The target was the anti-sigma factor antagonist from Actinomycetota: MPLTTTSTSTADSVVITLVGDLDAAGAPILADDVERALQRDVKRLVLDLNELNYLSSAGLRQLVYAQQKMNDDVQIVLVGANTRVAQTIRLVGFDQSVVMTDQLPE

The starting antibody Fv, numbered sequentially along each chain (H: heavy, L: light; target residues unprefixed), was: VH: QVQLVQSGAEVKKPGASVKVSCKASGYTFTSYYINWMRQAPGQGLEWMGWIKPANGETKYADKFQGRVTFTLDTSISTAYMELSRLRSDDTAVYYCARSAAPSTSFTYWGQGTLVTVSS VL: DVVMTQSPLSLPVTLGQPASISCRSSQSVQDLLGINRLHWYLQKPGQSPQLLIYKASSRASGVPDRFSGSGSGTDFTLKISRVEAEDVGVYYCMQNLQEPATFGQGTKLEIK

Predicted complex (target, then binder):
Amino acid sequence: MPLTTTSTSTADSVVITLVGDLDAAGAPILADDVERALQRDVKRLVLDLNELNYLSSAGLRQLVYAQQKMNDDVQIVLVGANTRVAQTIRLVGFDQSVVMTDQLPE
Amino acid sequence: QVQLVQSGAEVKKPGASVKVSCKASGYTFTSYYINWMRQAPGQGLEWMGWIKPANGETKYADKFQGRVTFTLDTSISTAYMELSRLRSDDTAVYYCARSAAPSTSFTYWGQGTLVTVSS
Amino acid sequence: DVVMTQSPLSLPVTLGQPASISCRSSQSVQDLLGINRLHWYLQKPGQSPQLLIYKASSRASGVPDRFSGSGSGTDFTLKISRVEAEDVGVYYCMQNLQEPATFGQGTKLEIK
């Protein structure tokens, strides 16, 4: 299922909702969204994964790259990853660089 | 402006407990980890563990497991570190520091709290 | 525990001259994604530690570009291209790939 995204902003955060598959085709779409978020000097980037079905190695590399482009004090929050997606993230230790949660931050 | 402000110096006898507070301001307290470190006089830094204010999850370094407890009062954006059964070698400056995730750097530090344990 | 070994432990430097501090870990601090979980802090006299370099080579906000970090795996270096009076203090490397997070012994930088 091709990736589609939507973005919303708060005072110090950007929320990007991902629907479908984050794979090699979807990675550039997310990259563009992240680049726009970085221009806003956000304190937190929230990725809503509740409707994300699949995460490939190419998709994971994009998440890692997004995190690496940010100051270490900027938080990435991954919300609602399904069991398979969460396992992929944990197997490579990326869960140690982000916040994983089931509920969107207030 | 992010700040971590710690409670004042304490003098304790061996066998007592101490509770150090770390009050956060300038950010959403529940969004970031609080790490605790200590530094004995003239010595290096030692990591004691972290607490995740969002859900109260803690991790303690094995050396302190069973003697240290991290707690929160989220209504006043404050983290606490309690160390029990104090010994003279627990004399140190204790620091809290904020991190975005478990393996990220410690970007903001409290001013430190001197705890002196002497007979 | 991962042991972090700094050298030298004492570093007297003439103002305006370069300085270099080594940090070696007893095992790799590079994660499976290739990220070195190695950070550098400066503790100025009478102050709390402050972050200088994160992930081996990235400068923290507000840190002058005369500070640079390099290295990978087990061997890391902090360099100061021209030492200024405000650089006096104790420099610590820290890894937090493996729990417990561990610090080096510290390198005390002093002006000759």
């Amino acid at each position: 299922m091709p990736l589609t995204t939507t973005s919303t902003s708060t005072a110090d955060s950007v929320v990007i909702t991902l629907v479908g598959d984050l794979d090699a085709a979807g990675a550039p779409i997310l990259a563009d969204d992240v680049e726009r978020a970085l221009q806003r000097d956000v304190k937190r980037l929230v990725l809503d994964l509740n409707e994300l079905n699949y995460l490939s190695s190419a998709g994971l590399r994009q998440l890692v790259y997004a995190q690496q482009k940010m100051n270490d004090d900027v938080q990435i929050v991954l919300v609602g990853a399904n069991t398979r997606v969460a396992q992929t993230i944990r197997l490579v230790g990326f869960d140690q660089s982000v916040v994983m949660t089931d509920q969107l931050p207030e | 402006q992010v700040q971590l402000v710690q409670s004042g110096a304490e003098v304790k006898k061996p066998g007592a407990s101490v509770k150090v507070s770390c009050k956060a301001s300038g950010y959403t307290f529940t969004s970031y980890y609080i790490n605790w470190m200590r530094q004995a006089p003239g010595q290096g830094l030692e990591w004691m563990g972290w607490i995740k204010p969002a859900n109260g999850e803690t991790k303690y370094a094995d050396k302190f497991q069973g003697r240290v407890t991290f707690t929160l009062d989220t209504s006043i954006s404050t983290a606490y570190m309690e160390l029990s059964r104090l010994r003279s070698d627990d004399t140190a400056v204790y620091y809290c520091a904020r991190s975005a995730a478990p393996s990220t750097s410690f970007t903001y530090w409290g001013q430190g709290t001197l705890v002196t344990v002497s007979s | 525990d991962v042991v972090m070994t700094q050298s030298p432990l004492s570093l007297p430097v003439t103002l305006g001259q370069p300085a270099s501090i080594s940090c070696r870990s007893s095992q790799s601090v590079q994660d499976l994604l290739g990220i070195n979980r190695l950070h550098w802090y400066l503790q100025k006299p009478g102050q709390s530690p402050q972050l200088l370099i994160y992930k081996a080579s990235s400068r923290a906000s507000g840190v002058p570009d005369r500070f640079s970090g390099s290295g990978s795996g087990t061997d890391f270096t902090l360099k100061i291209s021209r030492v200024e009076a405000e650089d006096v203090g104790v420099y610590y490397c820290m890894q937090n790939l493996q729990e417990p997070a561990t610090f080096g012994q510290g390198t005390k930088l002093e002006i000759k």

All structures and binding effects described here were computed, and none was measured.

The first step was the swap L:L33I, at a CDR-L1 leucine that rested against Val64, Val92 and Phe94. Predicted binding was flat relative to the starting design, which remained the incumbent, or best design so far. Isoleucine met the same three residues, and L:Lys55 gained a hydrogen bond to Gln67. This hydrophobic, helical patch apparently accepted either isomer.

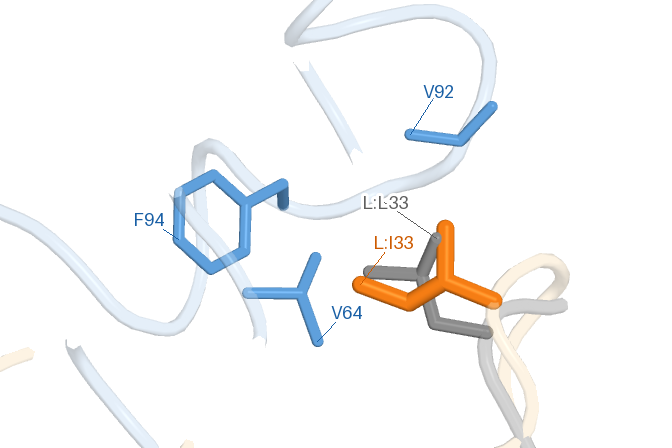
L:L33I beside Val64, Val92 and Phe94, with the old side chain in gray, the new one in orange and target residues in blue. These views use one predicted model apiece and draw its polar contacts as dashes; the text follows the consensus of the predictions, so the two can differ.

The second step combined H:A100R with L:L33W. H:Ala100, in CDR-H3, had touched Asp73 and made a backbone hydrogen bond to Gln75, while L:Leu33 had covered the hydrophobic patch. The computed effect on binding was strongly unfavorable, and the pair was dropped. The variant could not be placed reliably on the target. Either larger side chain may have crowded the interface, but their effects could not be separated.

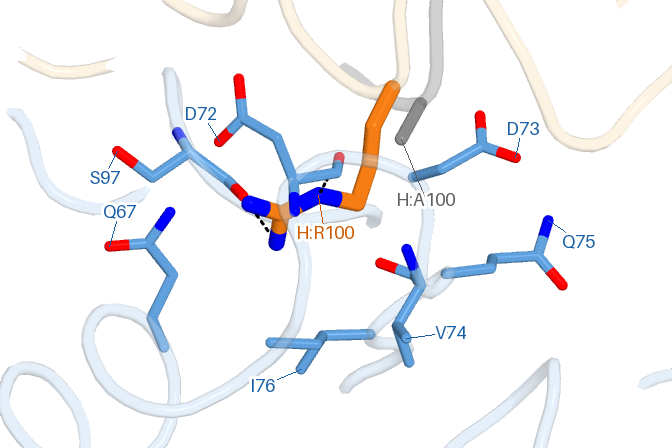
H:A100R with target residues including Asp72, Asp73, Val74 and Gln75.

In the third step, H:R98K replaced a CDR-H3 arginine that formed a salt bridge with Asp73. The variant was predicted to be about as effective a binder as the incumbent and was not adopted. Lysine kept the bridge, while H:Thr107 gained contact with Asp72 and H:Tyr108 with Asp73. Either positive side chain seemed able to serve this acidic loop.

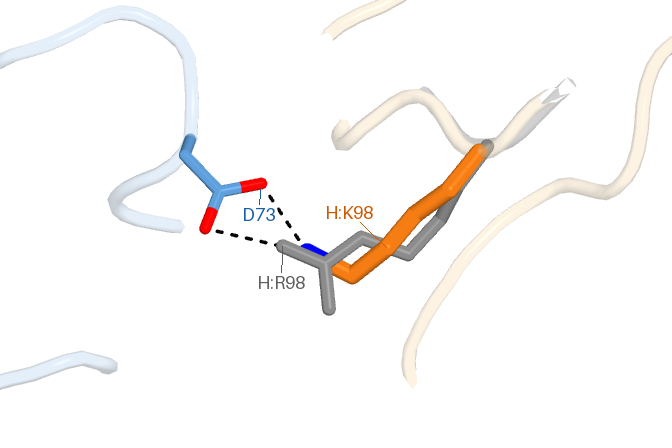
H:R98K shown with Asp73 of the target.

The fourth step, H:T107V, altered a CDR-H3 threonine that both touched Asp73 and hydrogen-bonded to it. The swap was binding-neutral in the model, so threonine stayed. Valine, similar in shape but lacking a hydroxyl, kept the packing and lost the bond, and H:Tyr108 again reached Asp73. That hydrogen bond probably contributed little.

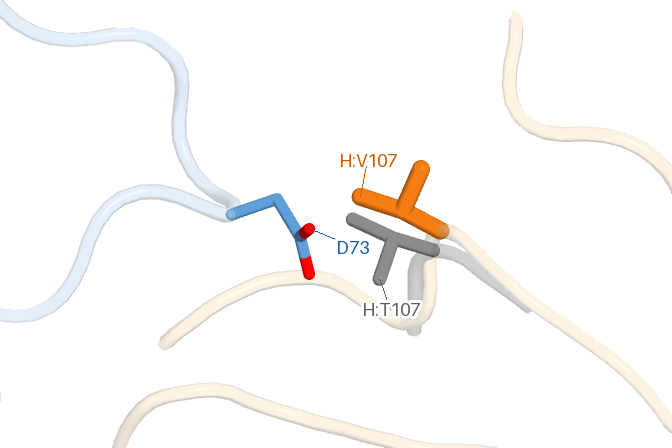
H:T107V next to the target's Asp73.

The fifth step paired H:Y32L in CDR-H1 with H:K52I in CDR-H2. The tyrosine had lain against Gln75 and hydrogen-bonded to the Asp73 backbone; the lysine had only grazed Val99 and Met100. The sequence was predicted to bind with essentially unchanged tightness and was set aside. Leucine retained only the Gln75 contact, and isoleucine found no stable partner. H:Ser31 lost its hydrogen bond to Arg44, whereas H:Ser103 gained one to Gln96 and H:Thr107 touched Asp72. Small losses and gains may have cancelled.

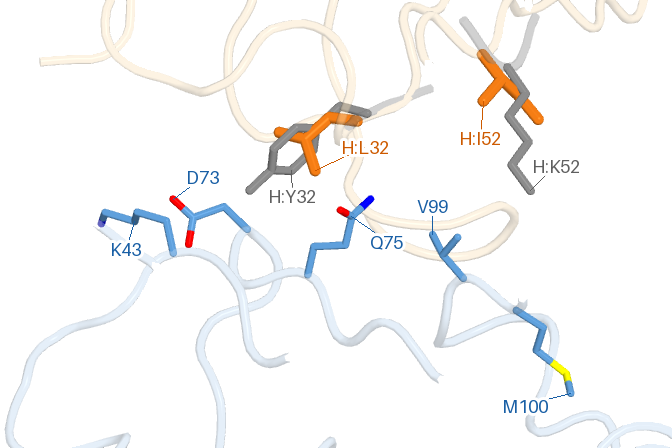
H:Y32L and H:K52I with Lys43, Asp73, Gln75, Val99 and Met100.

The sixth step changed the same tyrosine through H:Y32R and added H:S103T, at a CDR-H3 serine that touched Gln96 and bonded to its backbone through both main chain and hydroxyl. With these swaps in place, the binder was predicted to outperform the incumbent, and both were carried forward. H:Arg32 formed a salt bridge with Asp73 and hydrogen bonds to the Lys43 and Asp73 backbones. H:Thr103 preserved the serine's contacts, while H:Ser31 lost its bond to Arg44. The arginine's new interactions offered a plausible explanation, although neither swap was tested alone.

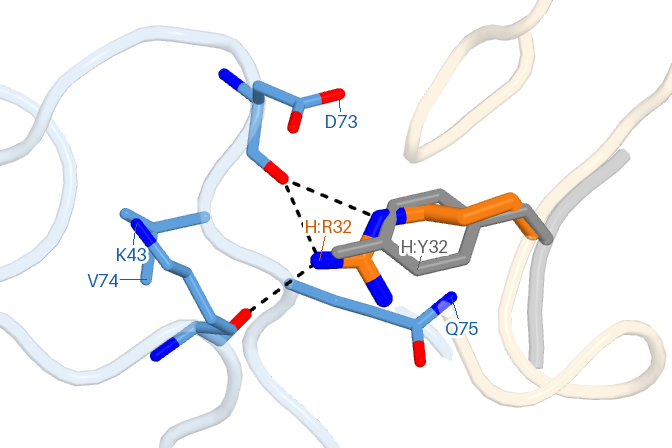
H:Y32R among Lys43, Asp73, Val74 and Gln75.

The seventh step, L:R37K, replaced a CDR-L1 arginine that hydrogen-bonded to Ser97. Predicted binding went up, and this variant became the incumbent. Lysine kept the bond to Ser97, while H:Arg32 lost its salt bridge with Asp73. The slimmer lysine may have fitted more easily, but the contacts did not explain the improvement.

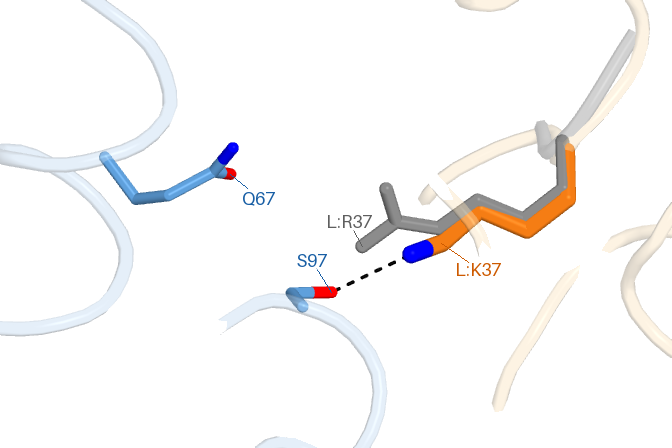
L:R37K shown with Gln67 and Ser97.

In the eighth step, H:R98H replaced the arginine bridging to Asp73, and L:Y54L replaced a framework tyrosine lying against Asn71 and Asp72. The modelled effect on binding was highly unfavorable, and neither was kept. Histidine made no lasting target contact, leucine reached only Asp72, and H:Thr107 lost both its bond and its packing with Asp73. A looser hold on the acidic loop was the likely cause, with each swap's share unresolved.

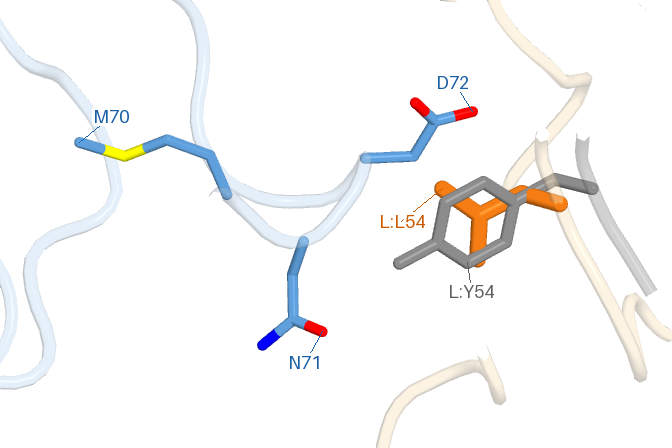
L:Y54L alongside Met70, Asn71 and Asp72.

The ninth step introduced H:P102H and H:T104Y into CDR-H3, where the proline had contacted Gln96 and the threonine Asp72. The variant was predicted to be a far weaker binder than the incumbent and was discarded. No dependable bound arrangement emerged. Losing proline's rigidity or adding two bulky rings could have disturbed the loop, though this remained conjecture.

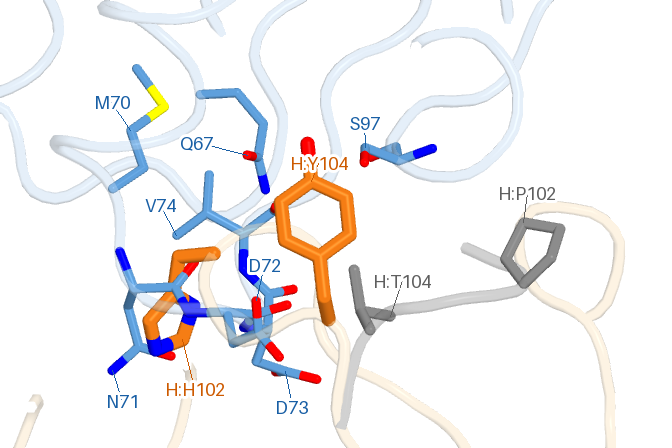
H:P102H and H:T104Y laid onto the incumbent's pose, with target residues including Gln67, Asp72, Asp73 and Ser97.

The tenth step revisited H:R98K, at the Asp73 salt bridge, together with H:T103I, at the threonine doubly bonded to the Gln96 backbone. The pair was a large loss for predicted binding, and the incumbent stood. Lysine again held the bridge, and H:Thr107 gained contact with Asp72. Isoleucine kept the main-chain bond and packing but lacked the hydroxyl bond, and H:Pro102 lost touch with Gln96. Because H:R98K alone had been neutral, albeit in an earlier background, suspicion fell mainly on the nonpolar residue at H:103.

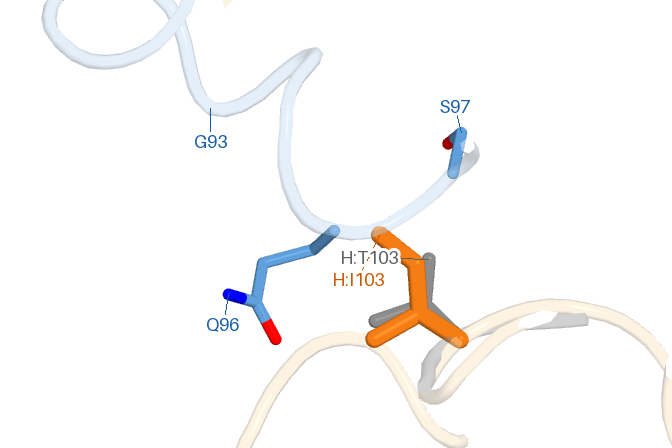
H:T103I near Gly93, Gln96 and Ser97.

The eleventh step was H:S31T, at a CDR-H1 serine whose remaining contact was a backbone hydrogen bond to Gln75. The resulting sequence was expected to bind about as tightly as the incumbent and was not retained. Threonine preserved that bond and leaned against Arg44, an addition that seemed to count for little.

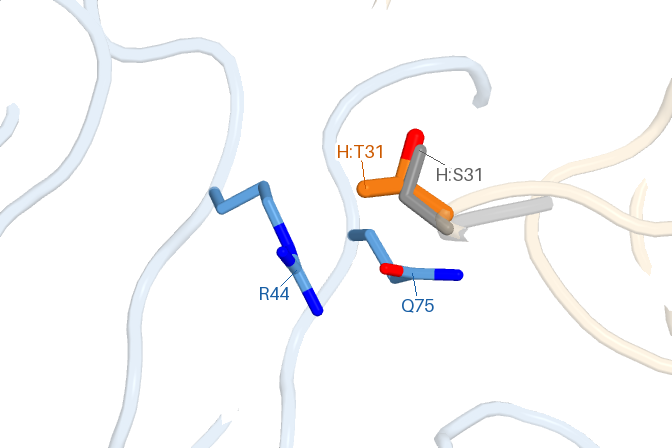
H:S31T shown with Arg44 and Gln75.

The twelfth step, H:K52F, returned to the lysine that only brushed Val99 and Met100. With this swap, the binder outperformed the incumbent in the prediction and took its place. Phenylalanine settled against Val99, on a target strand. Its ring probably supplied a nonpolar surface that charged lysine offered poorly, at a distance the shorter isoleucine of the fifth step had not spanned.

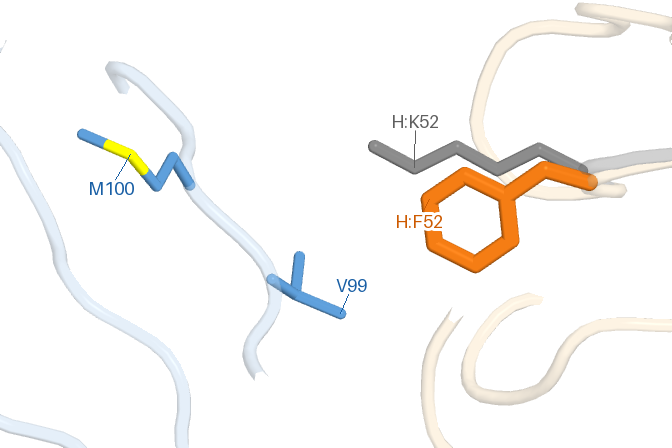
H:K52F beside Val99 and Met100.

In the thirteenth step, H:A100V enlarged an alanine that by then touched both Asp73 and Gln75 and bonded to the latter through its backbone. Computed binding stayed level, and alanine was kept. Valine reproduced these contacts, while H:Arg32 lost its bond to the Asp73 backbone. The site appeared to tolerate modest extra bulk without rewarding it.

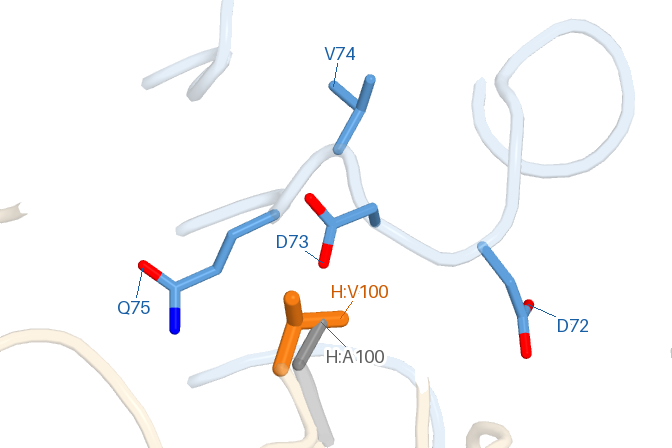
H:A100V with Asp72, Asp73, Val74 and Gln75.

The fourteenth step, H:T103N, again replaced the threonine that touched Gln96 and bonded twice to its backbone. The predicted effect on binding was null, leaving the incumbent unchanged. Asparagine kept the main-chain bond and packing but directed its side-chain bond to Ser97. Elsewhere, L:Ile35 reached Val64, L:Tyr54 bonded to the Met70 backbone, and L:Lys55 lost a bond to Gln67. Set against the isoleucine variant, this suggested that H:103 benefited from a hydrogen-bonding side chain, with some freedom in its partner.

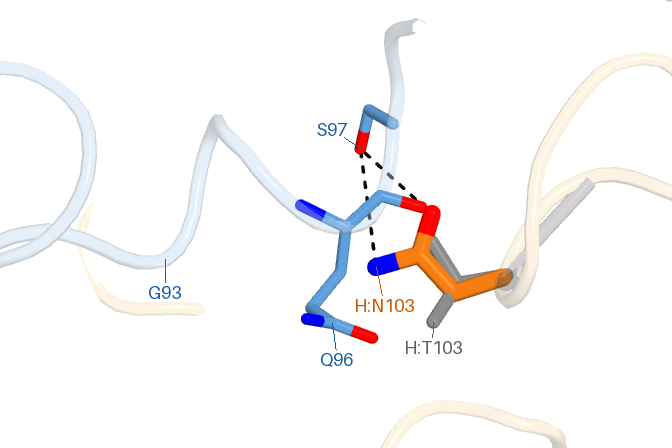
H:T103N near Gly93, Gln96 and Ser97.

The fifteenth step, H:S31D, replaced the serine whose backbone bonded to Gln75. The variant was modelled as a weaker binder than the incumbent and was rejected. Aspartate kept that bond and formed a salt bridge with Arg44. Its neighbor H:Arg32 no longer sat close to the like-charged Arg44, but also lost its packing against Gln75. That loss, or the cost of stripping water from a carboxylate, may have outweighed the improved charge pairing; the contacts alone did not settle it.

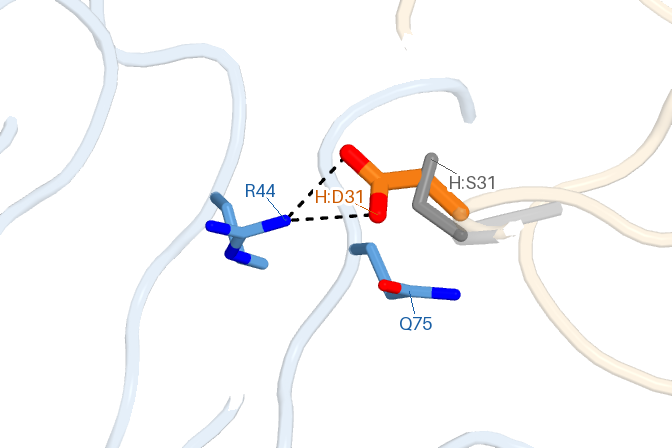
H:S31D alongside Arg44 and Gln75.

The sixteenth step, H:R98N, exchanged the arginine paired with Asp73 for a shorter, neutral residue. The swap was a loss for predicted binding, so arginine stayed. Asparagine had no consistent target contact. H:Ala100 lost touch with Asp73 and H:Arg32 with Gln75 and Arg44, although L:Tyr54 gained a bond to Asn71. Together with the lysine and histidine variants, this pointed to a need for a long, positive side chain at H:98.

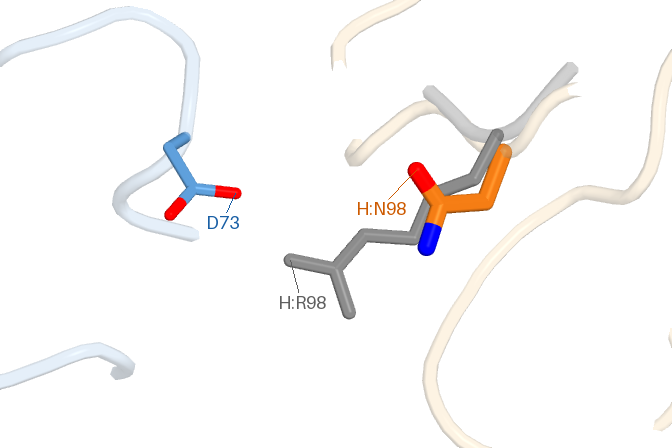
H:R98N shown with Asp73 of the target.

The best design overall carried H:Y32R, H:K52F, H:S103T and L:R37K. Its interface was modelled with confidence, and it was predicted to bind far better than the start. Its sequence was: VH: QVQLVQSGAEVKKPGASVKVSCKASGYTFTSRYINWMRQAPGQGLEWMGWIFPANGETKYADKFQGRVTFTLDTSISTAYMELSRLRSDDTAVYYCARSAAPTTSFTYWGQGTLVTVSS VL: DVVMTQSPLSLPVTLGQPASISCRSSQSVQDLLGINKLHWYLQKPGQSPQLLIYKASSRASGVPDRFSGSGSGTDFTLKISRVEAEDVGVYYCMQNLQEPATFGQGTKLEIK

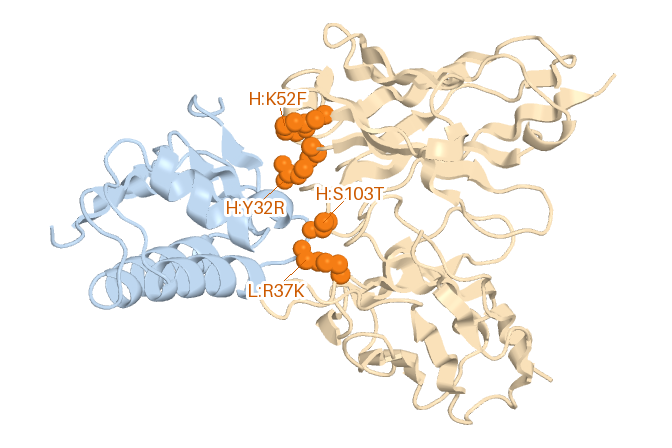
The whole final complex, with the target in pale blue, the binder in pale orange and side chains differing from the start as orange spheres.

Taken together, the predictions favored a binder that held the target's Asp72–Asp73 loop with a long cation at H:98, supported by H:Thr104, H:Ser105 and L:Tyr54. Along Gln96–Val99, they favored a compact hydrogen-bonding residue at H:103, lysine over arginine at L:37, and phenylalanine at H:52. Arginine at H:32, bonding to target backbone, belonged to a favorable pair of swaps. Leucine or isoleucine at L:33 suited the Val64, Val92 and Phe94 patch, and alanine or valine sufficed at H:100.

The predictions argued against removing the charge at H:98 or placing aspartate at H:31, despite the salt bridge it made. On the less certain evidence of paired swaps, they also disfavored a nonpolar residue at H:103, the loss of L:Tyr54, and bulky replacements at H:100, H:102, H:104 or L:33.